Q: What chemical problem does this site on LuxU, a Vibrio phosphorelay protein, pose for a nanobody?

A: Its helices mix greasy leucines and isoleucines with serines and charged side chains. A binder must cover the former while compensating any polar groups it strips of water. All complexes here are computer models, and every binding outcome is predicted from them, not measured.

Q: The target sequence is: MREWINQSKIDLLAKEIGEENVPILVNIFLGELNDYQSKLVSDTVADKLGYLKEISHALKSSAASFGADRLCAKAVELDSRAKSGEMMDISLEVEHMLELLKQTHQCYSDLVH

The starting nanobody is: QLQLVESGGGLVQAGGSLRLSCTASGSADYMGWFRQGPGKEREFVAYINLGTGSTYYADSVKGRFTISRDNAKNTLYLQMNSLKSEDTAVYYCAAFNAGNPDRSIVWGKGTRVTVSS

This is the structural model for those sequences.
Amino acid sequence: MREWINQSKIDLLAKEIGEENVPILVNIFLGELNDYQSKLVSDTVADKLGYLKEISHALKSSAASFGADRLCAKAVELDSRAKSGEMMDISLEVEHMLELLKQTHQCYSDLVH
Amino acid sequence: QLQLVESGGGLVQAGGSLRLSCTASGSADYMGWFRQGPGKEREFVAYINLGTGSTYYADSVKGRFTISRDNAKNTLYLQMNSLKSEDTAVYYCAAFNAGNPDRSIVWGKGTRVTVSS
């Protein structure tokens, strides 16, 4: 089973920016995950498929940088399917992304306690 | 390869203002400012998600510093108001590169800010 947190990526980030700064950046990442979740469930987003494509593109880099490999893998999959024009069940894909965002958020929140 | 060039540092009186610039040679998804004061570790200052526009600030600079960007110039700004002597540091622009195989942070060379009393 692929881990929720790739510790090697966290260790690399710590080396680059200093260990004391890692919780700060992780908390920024957590805020972004919350924003994505909120908008995916919100009635104010008229084009949920478009938004899902947008955040999948953004998550490819952020999830990779923080070692969120399960979220990253899904984001890469969705970005690729969107580019190929593949038909998607929007409701099911939104549900799946919401679950990944929730679980990733929980794991990283626990990491920085 | 993404390159970041900071400018706008200098000597300023306490209570004064200064604006730092960071020009990027290419696209970045996330950009921010860090600083390193004399004898101190590098610390986070401000961060922006360029895709969503969300901004984040260290508590020590909230209400005094503003991060923003000019997409047309591919330039990130840090407006620093109400400067204090403890803001004296070398300020570094940083970016996370989407699709970079190393998945490492790109750093600028830094620009020095000195706040005199």

Numbering runs sequentially along each chain, not by an antibody scheme. What does the binder replacement Tyr47Lys do?

A: Tyr47 rests against target Ile28. The predicted effect is strongly negative, so the start remains the working design. The variant has no reliable modelled pose, but a charge probably suits this greasy spot poorly.

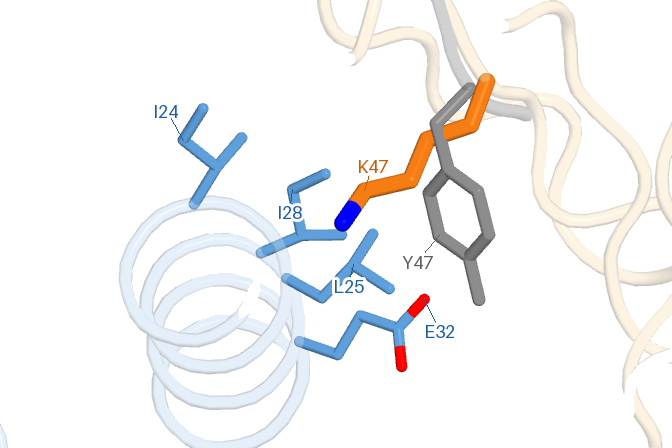
Tyr47Lys, overlaid on the earlier pose, with the old side chain gray, the new orange, and target Ile24, Leu25, Ile28 and Glu32 blue. These views use one predicted model apiece and draw its polar contacts as dashes; the text counts only contacts that most of the models share.

Q: And Tyr30Arg?

A: Tyr30 touches target Glu32 and hydrogen-bonds to Ser62. This round has a large positive predicted effect, and Arg30 is kept. It hydrogen-bonds to target Ser61 and Ser65 while lying against Ser62. Its branched tip plausibly suits these clustered hydroxyls.

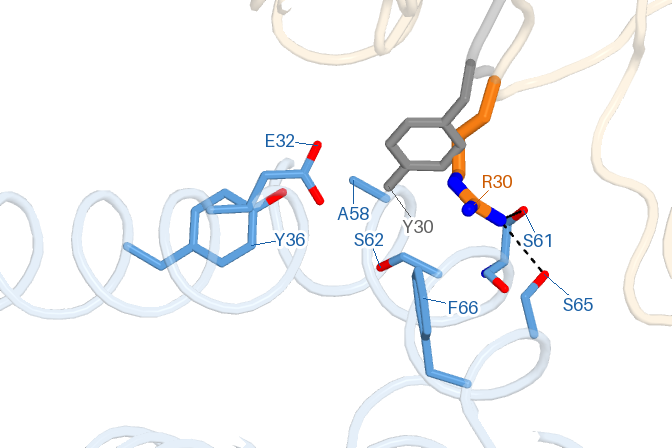
Tyr30Arg beside target Glu32, Ser61, Ser62 and Ser65.

Q: What about Arg30Lys?

A: Arg30 bridges target Ser61 and Ser65. The prediction is strongly negative, so arginine stays. Lysine loses those bonds and finds the backbone of target Ala58, suggesting that hydrogen-bond arrangement matters more than charge alone.

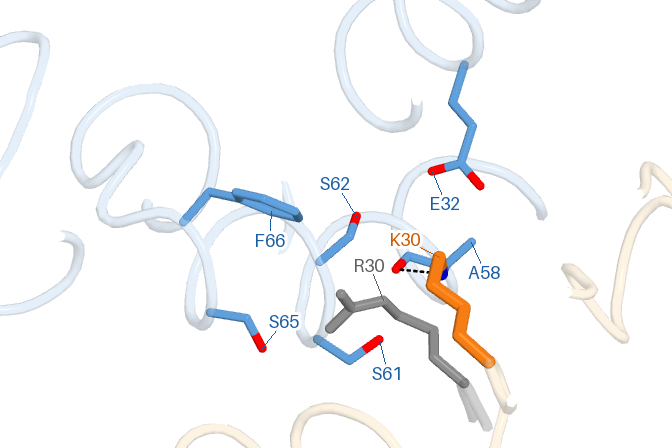
Arg30Lys near target Ala58, Ser61 and Ser65.

Q: Asp102Gly together with Ile105Phe?

A: Asp102 grazes target Leu12 and Glu16; Ile105 contacts Ile17 and makes a backbone hydrogen bond with Glu16. The pair's predicted effect is negative, and neither is kept. Phe105 meets target Leu13, Ile17 and Leu25, while Gly102 skims Leu12. Binder Arg30 gains a salt bridge to target Glu32 but loses bonds to Ser61 and Ser65, a possible cost that cannot be assigned to either replacement.

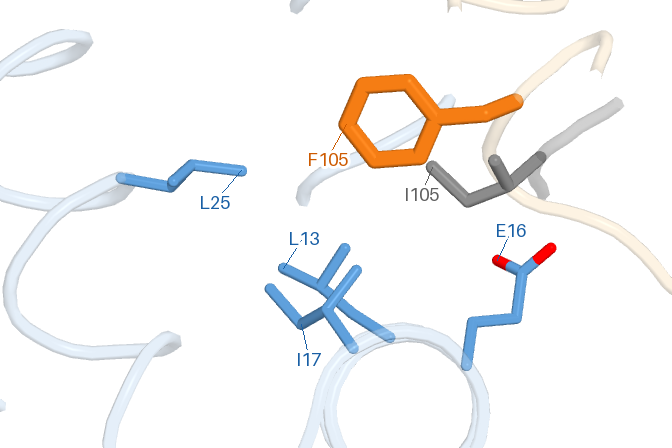
Ile105Phe among target Leu13, Glu16, Ile17 and Leu25.

Q: How does Gly51Leu fare?

A: Gly51 hardly reaches target Glu54. A positive predicted effect brings leucine into the working design. It lies against target His57 and Ala58, probably covering surface that glycine leaves open.

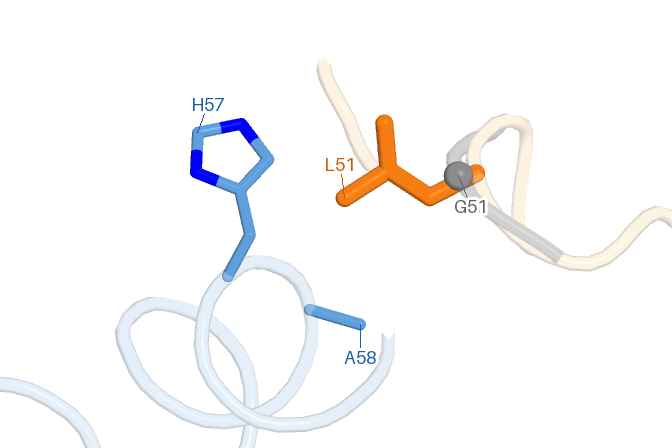
Gly51Leu beside target His57 and Ala58.

Q: What about Arg30Gln with Ile105Phe?

A: Arg30 bonds to target Ser61 and Ser65, and Ile105 meets Glu16 and Ile17. Together the replacements are predicted to be positive, and both carry forward. Gln30 hydrogen-bonds to target Ser62 and the Ala58 backbone; Phe105 covers Leu13, Glu16 and Ile17. Binder Leu51 leaves target His57 and Ala58. Retained polar bonding plus broader packing may explain the gain, though neither replacement is tested alone.

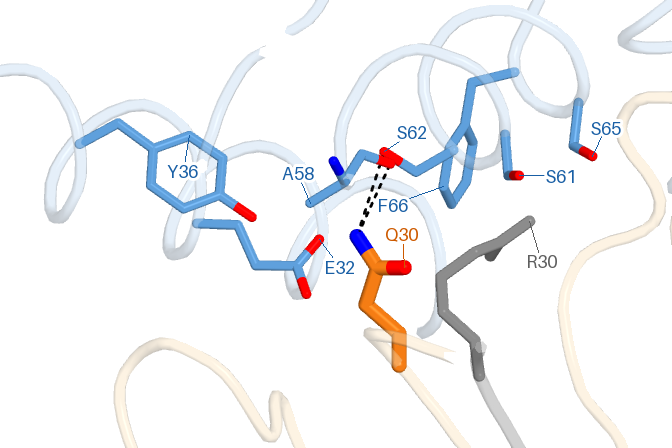
Arg30Gln near target Ala58, Ser61, Ser62 and Ser65.

Q: Asn100Ser plus Asp102Tyr?

A: The old residues just brush target Lys9 and Leu12, respectively. The predicted effect is neutral, leaving the working design unchanged. Ser100 adds a backbone hydrogen bond with target Lys9, perhaps too exposed to matter, and Tyr102 stays peripheral.

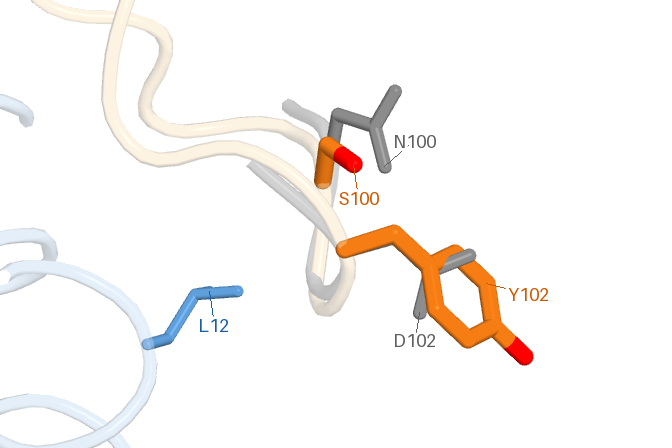
Asn100Ser and Asp102Tyr with target Leu12.

Q: What follows from Gln30Ile and Pro101Ser?

A: Gln30 bonds to target Ala58 and Ser62, while Pro101 skims Lys9 and Leu12. The prediction comes out negative, and both are dropped. Neither new residue makes much contact. Isoleucine's side chain cannot hydrogen-bond, a likely cost, although losing proline's stiffness could contribute.

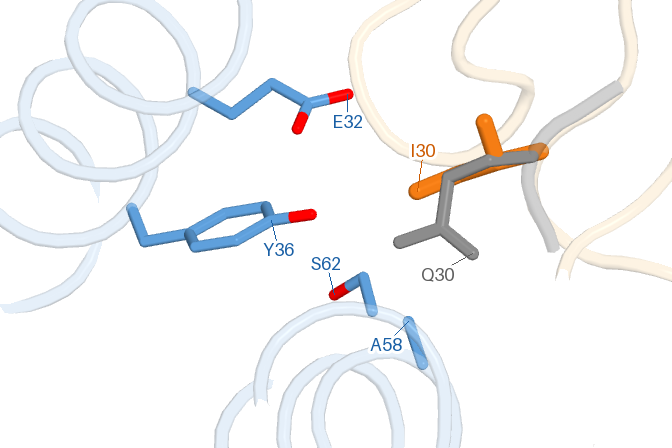
Gln30Ile near target Glu32, Tyr36, Ala58 and Ser62.

Q: And Leu51Tyr with Arg103Trp?

A: Leu51 now sits against the target's Tyr51, Glu54 and Ile55; Arg103 grazes its Lys9, Leu12 and Glu16. A large negative predicted effect rules the pair out. The new tyrosine hydrogen-bonds to target His57, and the tryptophan contacts Leu13, Glu16 and Ser65. However, binder Asp29 and Gln30 lose their respective bonds to target His57 and Ala58. One or both bulky rings may displace neighbouring contacts.

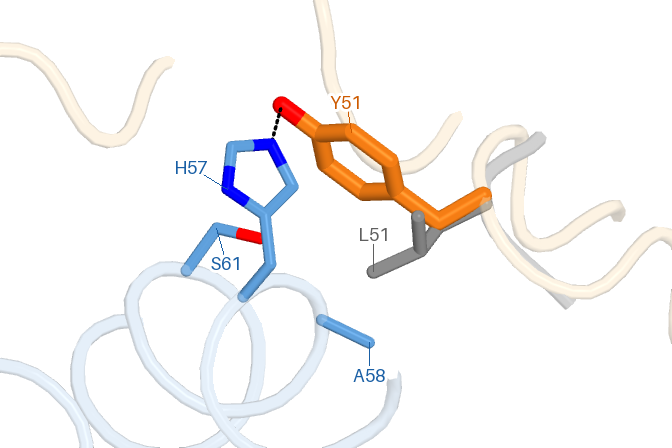
Leu51Tyr near target His57, Ala58 and Ser61, with the old binder overlaid on the new pose.

Q: Asp29Ile with Pro101Met?

A: Asp29 hydrogen-bonds to target His57 and touches Ala58; Pro101 lightly meets Lys9 and Leu12. This round is neutral in the predictions, so neither is adopted. Ile29 retains the Ala58 contact, and Met101 remains marginal. Binder Gln30 trades its bond to target Ala58 for one to Glu32, so losses and gains may balance.

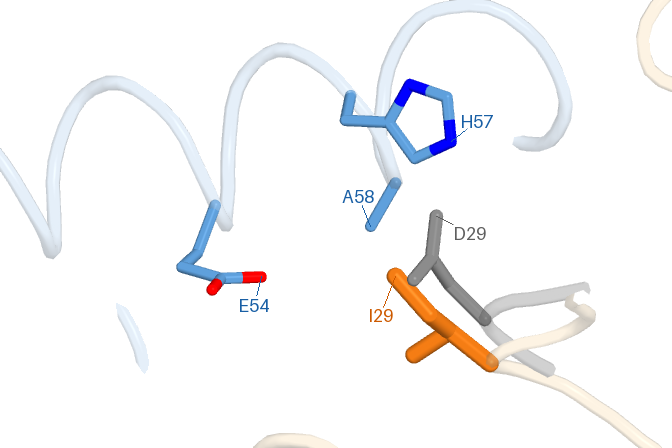
Asp29Ile beside target Glu54, His57 and Ala58.

Q: What does Ser27Asn do?

A: Ser27 scarcely reaches target His57. The predicted effect is negligible, and serine stays. Asparagine finds no lasting partner, probably because it lies at the rim.

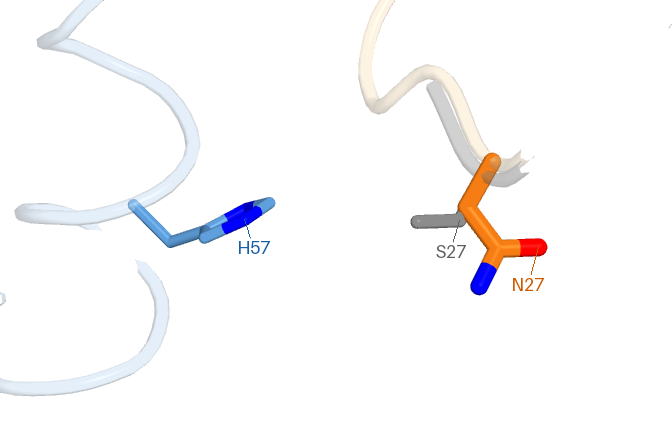
Ser27Asn with target His57.

Q: And Arg103Met?

A: Arg103 has only glancing contact with target Lys9, Leu12 and Glu16. With a neutral prediction, the working design stands. Methionine leans on target Glu16 while binder Tyr47 loses target Leu25, possibly an even trade.

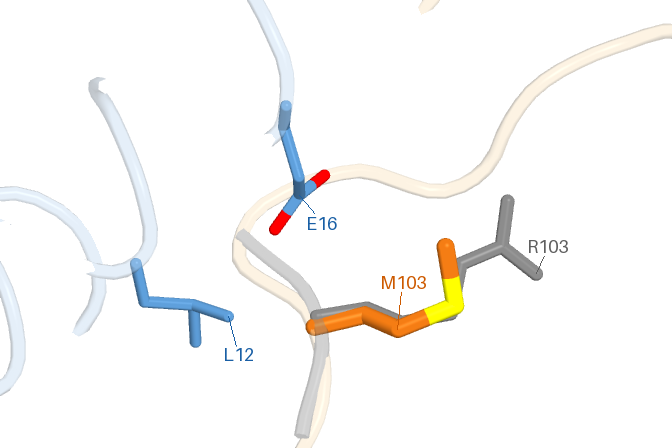
Arg103Met near target Leu12 and Glu16.

Q: How about Ser104Arg?

A: Ser104 makes backbone hydrogen bonds with target Glu16 and Ser65. Predicted binding is essentially unchanged, so serine remains. Arginine preserves those bonds, touches target Leu12, Leu13 and Ser65, and bonds to the Ala64 backbone. Repulsion from nearby target Lys9 may cancel these gains.

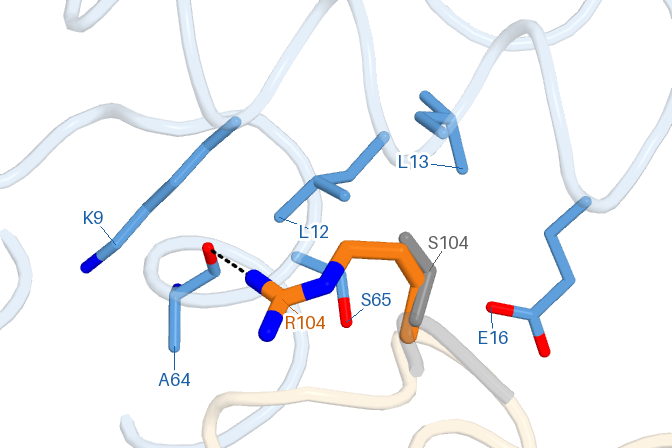
Ser104Arg among target Lys9, Leu12, Leu13, Ala64 and Ser65.

Q: Asp102Pro?

A: Aspartate only brushes target Leu12. The replacement has a neutral predicted effect and is not kept. Proline is equally peripheral. Bonds to target His57 and Ala58 disappear elsewhere, and the contacts do not explain why that is tolerated.

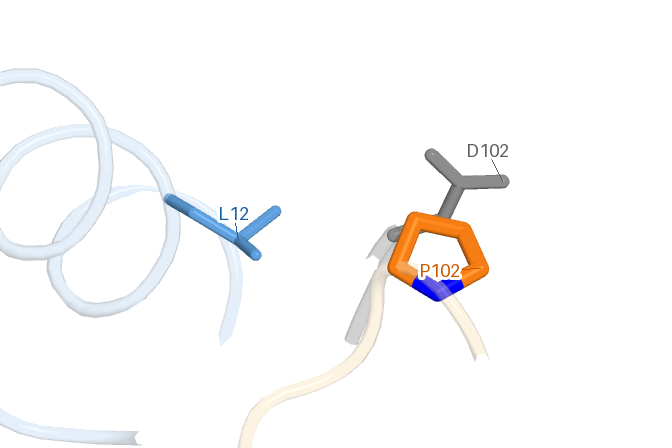
Asp102Pro with target Leu12.

Q: And Asp102Tyr by itself?

A: Asp102 starts from that same faint contact with target Leu12. Again the prediction is neutral, and aspartate stays. The ring hardly engages Leu12 either, suggesting that this position contributes little.

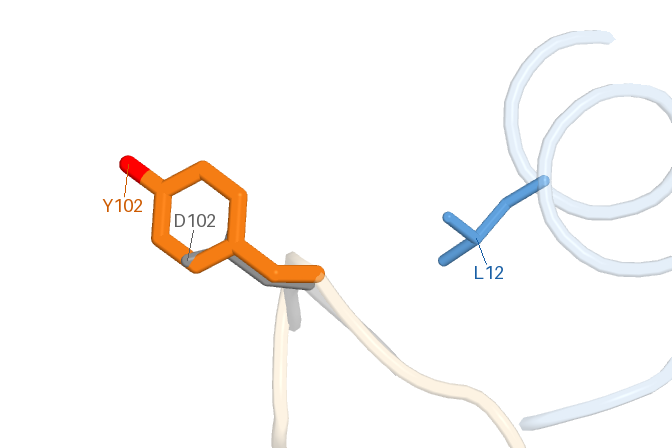
Asp102Tyr with target Leu12.

Q: What about Asn49His?

A: Asn49 hydrogen-bonds to target Glu32 and Tyr36. Here the predicted effect is negative, so asparagine is retained. Histidine touches both but bonds only to Tyr36, and binder Tyr47 also loses its Glu32 bond. The smaller amide probably fits this network better.

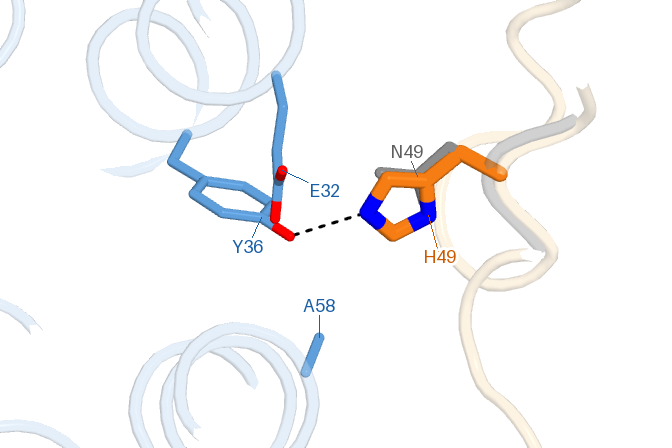
Asn49His near target Glu32, Tyr36 and Ala58.

Q: Which design ranks highest overall?

A: The one carrying Tyr30Gln, Gly51Leu and Ile105Phe, whose combined predicted effect relative to the start is strongly positive: QLQLVESGGGLVQAGGSLRLSCTASGSADQMGWFRQGPGKEREFVAYINLLTGSTYYADSVKGRFTISRDNAKNTLYLQMNSLKSEDTAVYYCAAFNAGNPDRSFVWGKGTRVTVSS

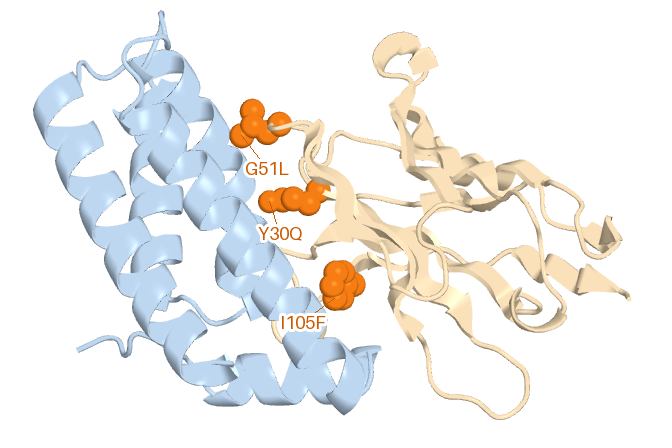
The whole final complex, with the target pale blue, the binder pale orange, and side chains differing from the start as orange spheres.

Q: So what does this target want from a binder?

A: The predictions favor hydrophobic cover beside well-placed hydrogen bonds. Aromatic binder residues supply much of the cover: Phe44, Tyr47 and Tyr56 around target Ile28; Phe34, Phe105 and Trp107 around target Ile17; and Phe96 against target Phe66. Leucine outperforms glycine at binder position 51.

For the polar part, they favor Asn49 bridging target Glu32 and Tyr36, and a branched hydrogen-bond donor at binder position 30 facing the target's serines: arginine, or glutamine alongside Phe105.

They disfavor lysine at binder positions 30 and 47, histidine at 49, and the pairs Ile30 with Ser101, Tyr51 with Trp103, and Gly102 with Phe105. Single replacements at 27, 102, 103 and 104 change predicted binding little, even when they add contacts.